User: The binder covers an exposed strand near the end of the target chain, plus the helix beside it. The target is citrate lyase subunit beta from Budviciaceae, and the binder is a 65-residue minibinder.

Target sequence: MDLLRTLLFLPGNNPGMLQNGGVFGADAVILDLEDAVSPQEKDSARRLVSHALCKVNYGNSRKVVRINPLDCGGAQDIAAIVPCEPDALVLPKIDNVEMLRDVVALIEHAERPGQKPVRIIPYWKPR

Starting binder: HDYSNMLAIEFSKDENGNLVAEFIEDPNSKLTRADKIKMVKEMMDEAKGEPAIYRALKKVLEKLQ

Folding the sequences together gives this model.
């Protein structure tokens, strides 16, 4: 019975929301490093989200992380987050296939041996 | 950031390690079906040098048409 899909956005700079996000039973939690997080907080949010993936019980919710664009800290996000075994990454503002290929390569490089492949959800802009 | 004009496609690996793609329904999307078809075709044109991505996108296009 697949009647509804619920998505719960959790700002990556808010430890209280990250810690409590599992109590809602959403279909997916989106741990957000992008729009919800100011530029000055990007590094600390990355560390909080990495920690949350390891410590917080999100139950049956898919664990999704929205990273920053590759040229705005996204490569660092991938390196830190992928080993923490999120179910998927959301990639903002993909506008060419070369960028997608580069993200795939970065994810594969960061995955540990035997780790389940991290899924990717690029968002594409119209031309 | 406004994502209502963006197309979301989820990429994963199947049991054989082959790249597969699925269209993600977004109830807040402003894109028409024709918009989505045009965007996927443009992505496929760019992906001609990337066979795995091209094949995965072709399956998405077939489902849209």
């Amino acid at each position: 019975m697949d009647l509804l899909r619920t998505l719960l956005f959790l700002p990556g700079n808010n430890p209280g929301m990250l810690q409590n996000g599992g109590v809602f039973g959403a279909d997916a939690v989106i741990l957000d490093l992008e729009d919800a997080v100011s530029p000055q907080e990007k590094d600390s949010a990355r560390r909080l989200v990495s920690h949350a993936l390891c410590k917080v019980n999100y139950g049956n919710s898919r664990k999704v992380v929205r990273i920053n664009p590759l040229d705005c800290g996204g490569a660092q996000d991938i390196a830190a987050i992928v080993p923490c075994e999120p179910d998927a990454l959301v990639l903002p503002k993909i506008d060419n296939v070369e960028m997608l290929r580069d993200v795939v390569a970065l994810i594969e490089h960061a995955e540990r041996p035997g780790q389940k492949p991290v899924r990717i959800i690029p968002y594409w802009k119209p031309r | 950031h406004d994502y209502s004009n963006m197309l979301a496609i989820e990429f994963s690996k199947d049991e054989n390690g082959n790249l597969v793609a699925e269209f993600i329904e977004d109830p807040n999307s402003k894109l028409t079906r024709a918009d989505k078809i045009k965007m996927v075709k443009e992505m496929m044109d760019e992906a001609k040098g990337e066979p795995a991505i091209y094949r995965a996108l072709k399956k998405v296009l077939e489902k849209l048409q």

How do they fit together?

Advisor: The binder's first strand pairs with the target strand around Ile120 to Trp124, while its helices cover target Val97 and Leu100. Salt bridges flank this greasy patch. Nothing here is measured in a lab: all structures and effects are a model's predictions. Each candidate is compared with the working design, the best so far.

User: Binder Val20, in the second strand, has no steady target contact. What does V20A do?

Advisor: It is predicted to be neutral, so the working design stays. Ala20 makes no contact either. Elsewhere, binder Lys13 gains packing against target Pro117, and binder Tyr3 loses its hydrogen bond to target Glu34.

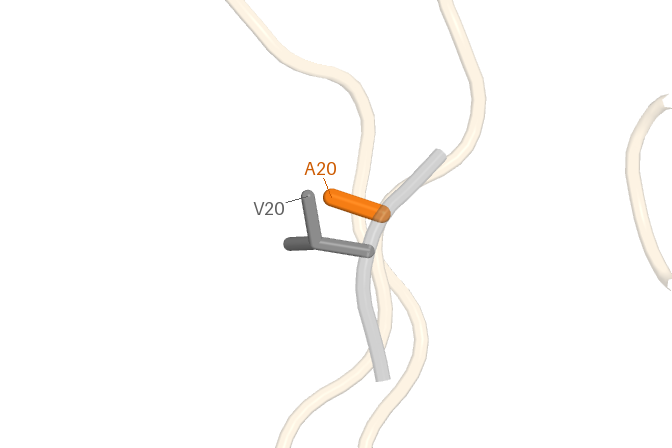
V20A, with no target residue close enough to draw; close-ups show old side chains in gray, new ones in orange and target residues in blue. In every panel, a dashed line is a polar contact in that particular model; the description keeps to bonds found in a majority of the models.

User: What about A8K with A47N? Ala8, in the first strand, rests on target Tyr123, and Ala47, in the first helix, on target Val97.

Advisor: The pair brings a large predicted loss, and the model cannot place the binder reliably. Both small side chains sit against nonpolar surface, where longer, polar ones may not fit. Either replacement could be responsible.

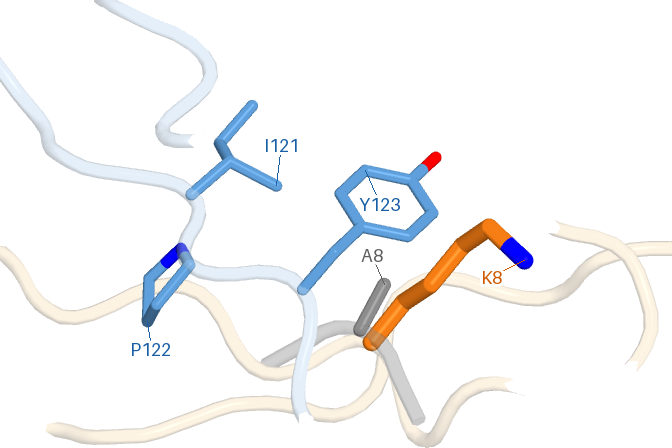
A8K laid onto the earlier pose, with target Ile121, Pro122 and Tyr123.

User: Glu10, in the first strand, forms salt bridges with target Arg62 and Arg119 and packs against Arg119 and Ile121. How does E10Y fare?

Advisor: It ranks worse, with no dependable pose. Tyrosine is uncharged and bulkier, so the likely cost is the negative charge that pairs with both arginines.

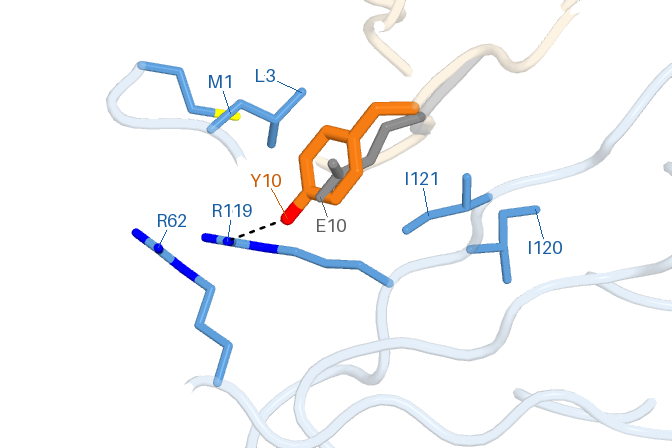
E10Y, with target Arg62, Arg119 and Ile121 among its neighbors.

User: Take F11Y with E50Q. Phe11 packs against target Leu100 and Pro122, with a backbone hydrogen bond to Ile120. Glu50, in a loop, touches target Val97 and forms a salt bridge with Arg101.

Advisor: Predicted binding is reduced. Tyr11 keeps the same contacts, and Gln50 keeps its packing but loses the salt bridge. Binder Ile53 also leaves target Leu100, and binder Tyr3 loses its bond to target Glu34. The missing charge or a hydroxyl in a greasy site could explain the result.

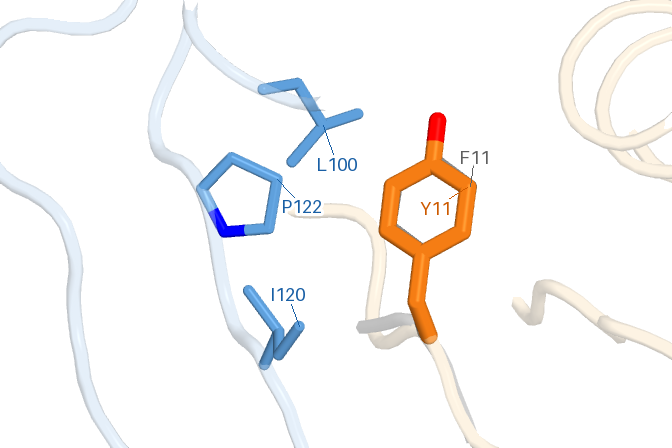
F11Y, with target Leu100, Ile120 and Pro122.

User: And M43W with E46Q, in the first helix? Met43 lies against target Trp124. Glu46 packs on target Val97, hydrogen-bonds to its backbone and pairs with Arg127.

Advisor: Predicted binding is essentially unchanged, and neither is kept. Trp43 reaches target Ile94, Asn96, Val97 and Leu100 as well as Trp124. Gln46 keeps the backbone bond but loses the salt bridge. Extra packing may offset the lost charge, or both changes may matter little.

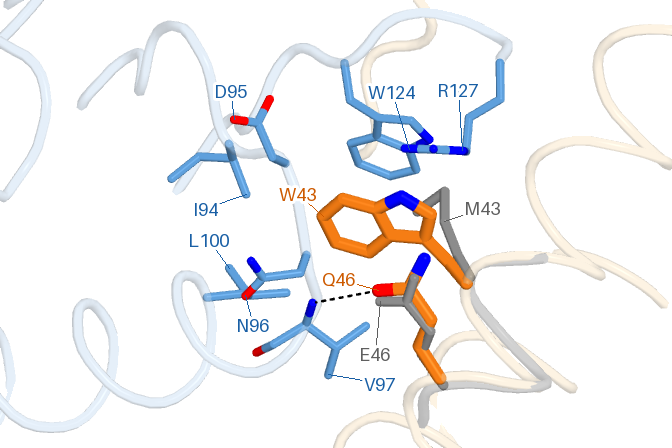
M43W and E46Q, with target residues including Val97, Leu100, Trp124 and Arg127.

User: Asn18 is in the second strand and Lys59 in the second helix, neither in steady contact with the target. What happens with N18R and K59Q?

Advisor: This candidate ranks better and becomes the working design. Neither new side chain engages the target, though binder Lys13 now packs against target Pro117, and binder Glu46 against target Asn96. The effect is presumably indirect and cannot be assigned to either replacement.

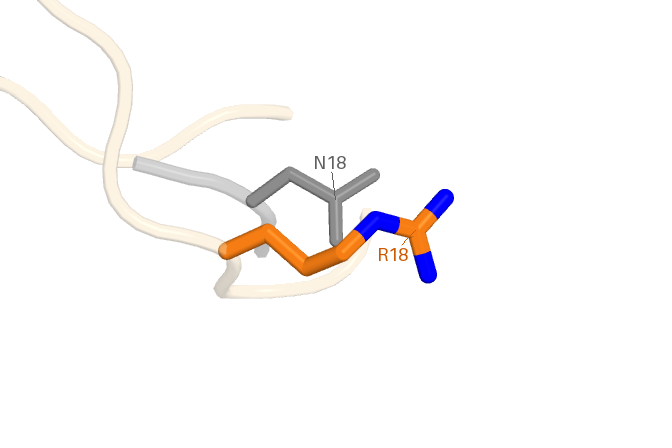
N18R, with no target residue near enough to draw.

User: How about F11G, at the binder residue that covers target Leu100 and Pro122 and pairs with the Ile120 backbone?

Advisor: By the model, it is far less likely to bind, and no convincing pose emerges. This single replacement shows that position 11 matters. Glycine probably leaves a hydrophobic gap and loosens the strand.

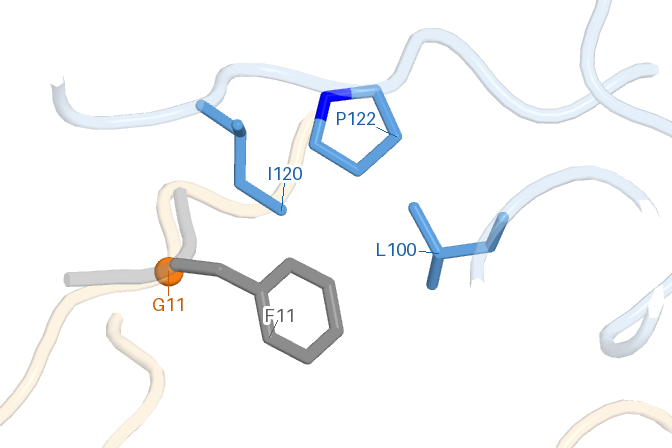
F11G, with target Leu100, Ile120 and Pro122.

User: Consider Y3S with E25Q, both in loops. Tyr3 packs against target Tyr123, while Glu25 has no lasting contact.

Advisor: The pair is predicted to be deleterious. Ser3 still touches target Tyr123, and Gln25 grazes target Asp2. Binder His1 shifts from target Glu34 and Asp35 to Phe9 and Arg66, and binder Ile9 loses its backbone bond to target Pro122. Losing the ring may unsettle the binder's N-terminus, though E25Q could contribute.

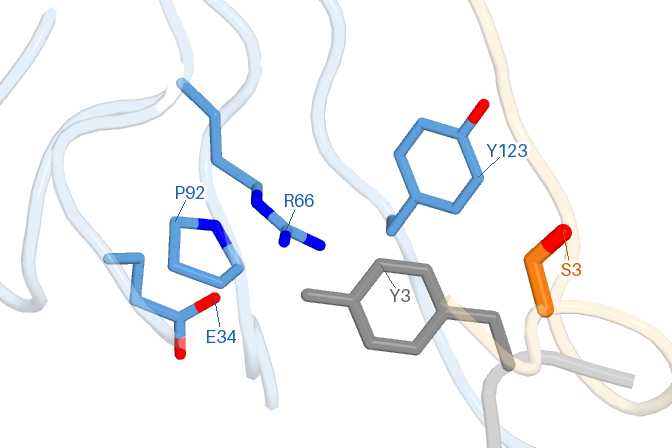
Y3S, with target Glu34, Arg66, Pro92 and Tyr123.

User: What of M39A with E46R? Met39, in the first helix, lies on target Trp124 and Pro126. Glu46 contacts target Asn96, Val97 and Arg127.

Advisor: Predicted binding falls sharply, leaving no trustworthy pose. Alanine offers much less hydrophobic surface, and arginine would put a positive charge beside target Arg127. The earlier candidate with Gln46 tolerates losing that salt bridge, so repulsion or lost packing seems the likelier cause.

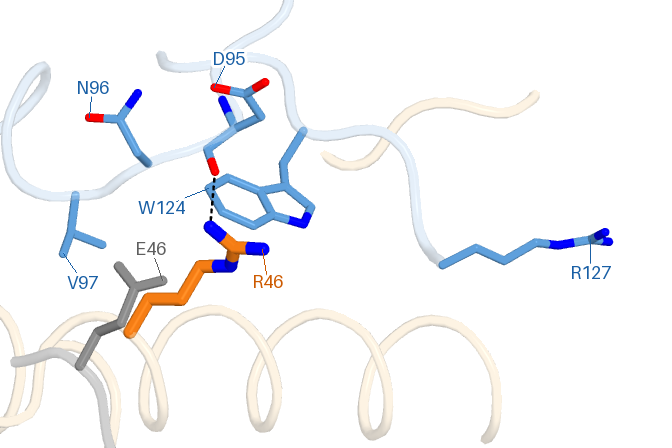
E46R, with target residues including Asn96, Val97 and Arg127.

User: Val20 still has no steady target contact. What does V20A do in the current working design?

Advisor: Here it is predicted to be beneficial, and it joins Arg18 and Gln59. Ala20 stays off the target. Binder Met39 gains packing against target Lys125, while binder His1 loses a hydrogen bond to target Glu34. These shifts do not clearly explain the gain, but the earlier neutral result suggests that the surrounding sequence matters.

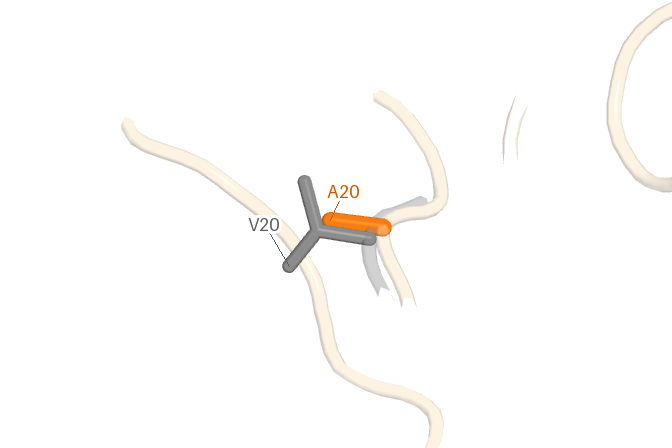
V20A, with no target residue within drawing range.

User: How does I9G with E42D rank? Ile9 makes a backbone hydrogen bond to target Pro122, and Glu42, in the first helix, only brushes target Arg127.

Advisor: Far worse, and the model finds no reliable placement. Glycine can make the same backbone bond, but its flexibility may destabilize the strand. Aspartate also suits helices less than glutamate does, so the cause remains uncertain.

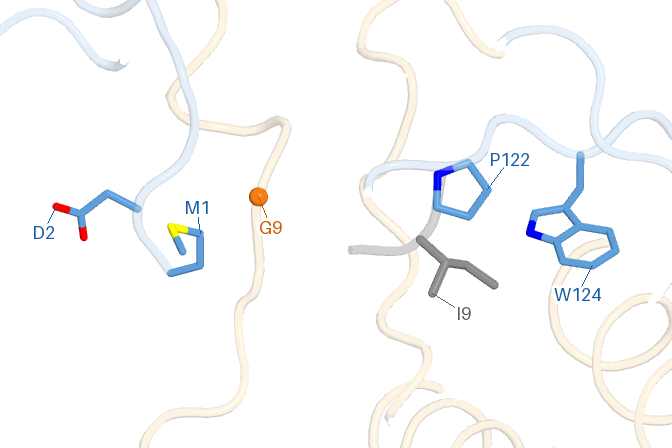
I9G laid onto the earlier pose, with target Met1, Asp2, Pro122 and Trp124.

User: What about E10V with F11E? Glu10 pairs with target Arg62 and Arg119, and Phe11 covers target Leu100 and Pro122.

Advisor: That gives a large predicted loss and no credible pose. Neighboring strand residues point in opposite directions, so moving the acid along by one would aim it at the greasy patch and leave valine facing the arginines. Both mismatches fit the earlier results, though their shares are unknown.

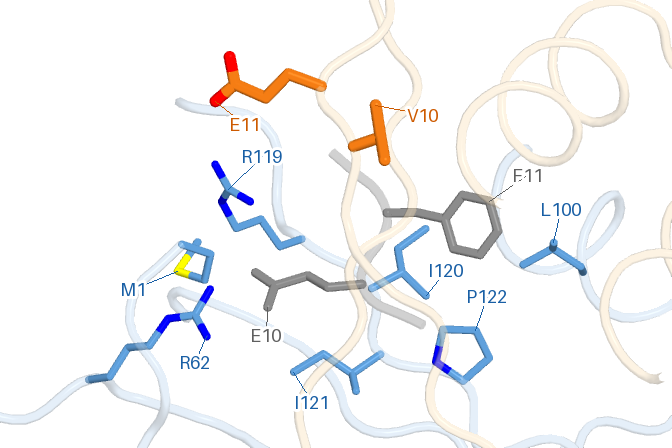
E10V and F11E laid onto the earlier pose, with target residues including Arg62, Leu100, Arg119 and Pro122.

User: Binder Asn28 sits in a loop without steady target contact. Does N28D matter?

Advisor: It ranks about the same and is not carried forward. Asp28 also stays clear of the target, so its charge probably has little to interact with there.

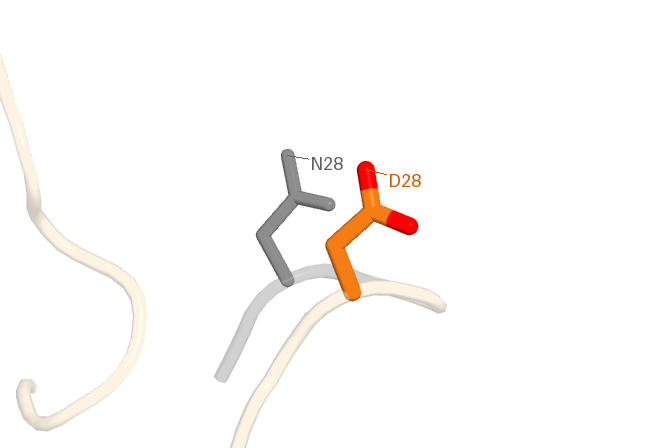
N28D, with no target residue close enough to show.

User: Take M6F with L7K. Met6, just before the first strand, packs against target Tyr123, Trp124 and Lys125. Leu7 pairs with the backbone of target Trp124.

Advisor: The candidate is less likely to bind, by the model. The pose shifts: Phe6 has no steady contact, and Lys7 only skims target Ile121 to Tyr123. Binder Ala8 and Ile9 lose their contacts too, and binder Glu50 approaches the like-charged target Glu98. The strand pairing appears to come loose, through either replacement or both.

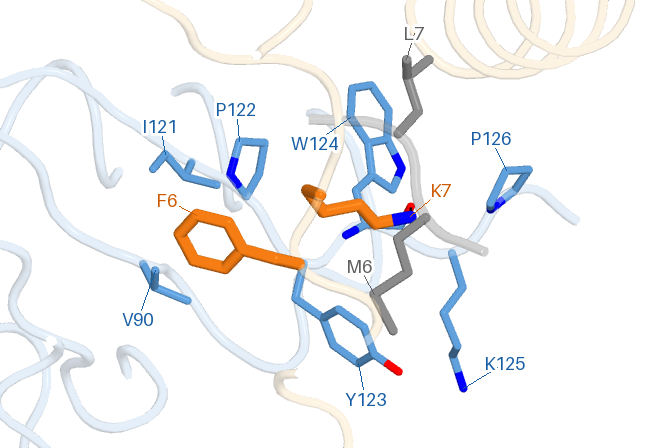
M6F and L7K, with the old binder laid onto the new pose and target Ile121 to Pro126 among the residues drawn.

User: And M6I with L7Q, replacing the same packing methionine and backbone-paired leucine?

Advisor: This is predicted to be strongly deleterious. The binder moves again, with Ile6 and Gln7 only grazing the target strand and the backbone bonds to target Trp124 and Pro122 gone. Methionine's flexibility may suit this spot, or leucine may steady the binder's strand. Neither candidate separates those possibilities.

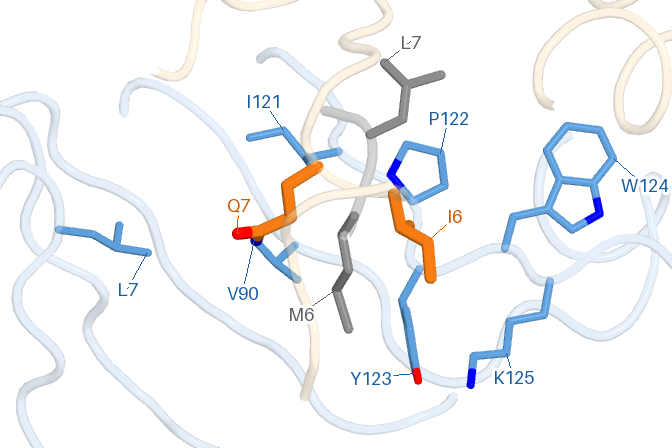
M6I and L7Q, with the old binder laid onto the new pose and target Ile121 to Lys125 among the residues drawn.

User: What happens with Y3K and E22L? Tyr3 now hydrogen-bonds to target Arg66 and packs against Tyr123. Glu22, in the second strand, lightly touches target Met1.

Advisor: The result is a predicted loss. Lys3 still packs against target Tyr123, but brings a positive charge close to Arg66, and Leu22 has no steady contact. Repulsion is plausible, although the loss with Ser3 hints that the ring itself counts. Both candidates carry a second replacement.

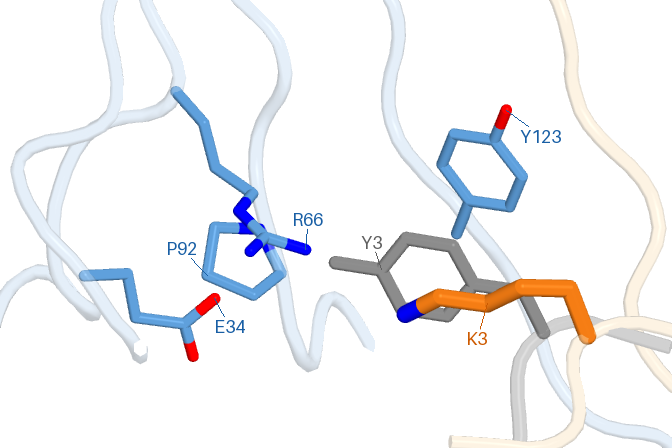
Y3K, with target Glu34, Arg66, Pro92 and Tyr123.

User: How about A21G with K36H? Ala21 is in the second strand and Lys36 in the first helix, neither steadily touching the target.

Advisor: Predicted binding is improved, and both enter the working design. Neither new residue contacts the target, and binder Ile9 loses its backbone bond to target Pro122. The contacts do not explain this gain.

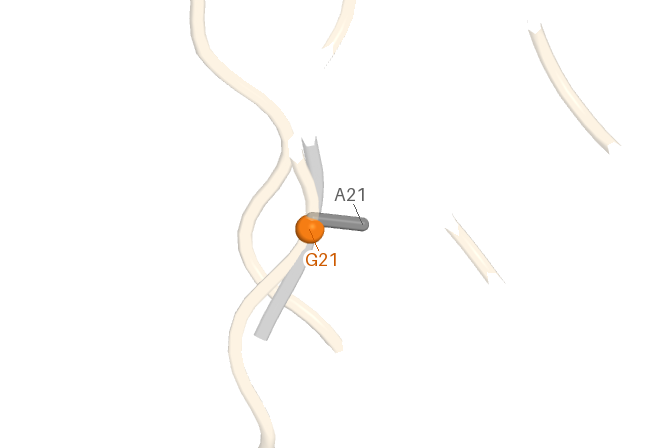
A21G, with no target residue near enough to show.

User: Which design is best overall?

Advisor: The one carrying N18R, V20A, A21G, K36H and K59Q. It ranks far better than the start, with a confidently predicted interface, although none of those positions steadily contacts the target.

Final binder: HDYSNMLAIEFSKDENGRLAGEFIEDPNSKLTRADHIKMVKEMMDEAKGEPAIYRALKQVLEKLQ

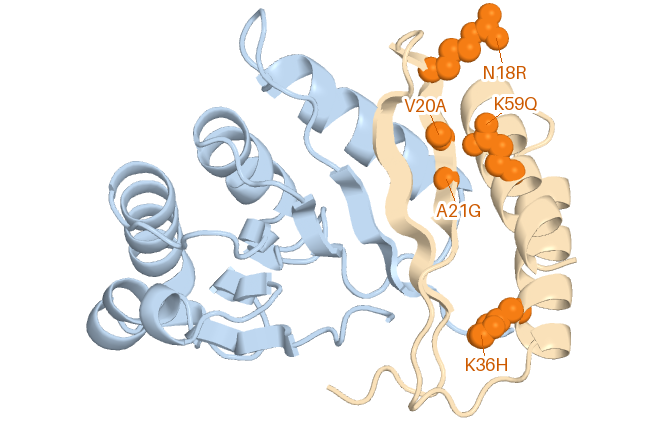
The final complex, with the target in pale blue, the binder in pale orange and side chains that differ from the start as orange spheres.

User: So what does this target want from a binder?

Advisor: The predictions favor a strand paired with target Ile120 and Trp124 through the backbones of binder residues 11 and 7. The clearest side-chain preferences are an acid at position 10, facing target Arg62 and Arg119, and a large hydrophobic residue such as phenylalanine at 11, over target Leu100 and Pro122.

Evidence from paired replacements is less certain. It favors keeping binder Tyr3, Met6 and a small Ala8 around target Tyr123, along with Leu7 and Ile9 in the strand. It also supports Met39 on target Trp124, Ala47 on target Val97 and Glu50 beside target Arg101. Tryptophan at 43 with glutamine at 46 appears tolerated.

The predictions argue against glycine in the pairing strand, polar or charged groups on the greasy patch, and positive charges near target Arg66 or Arg127. With that interface preserved, the predicted gains come from positions away from the target.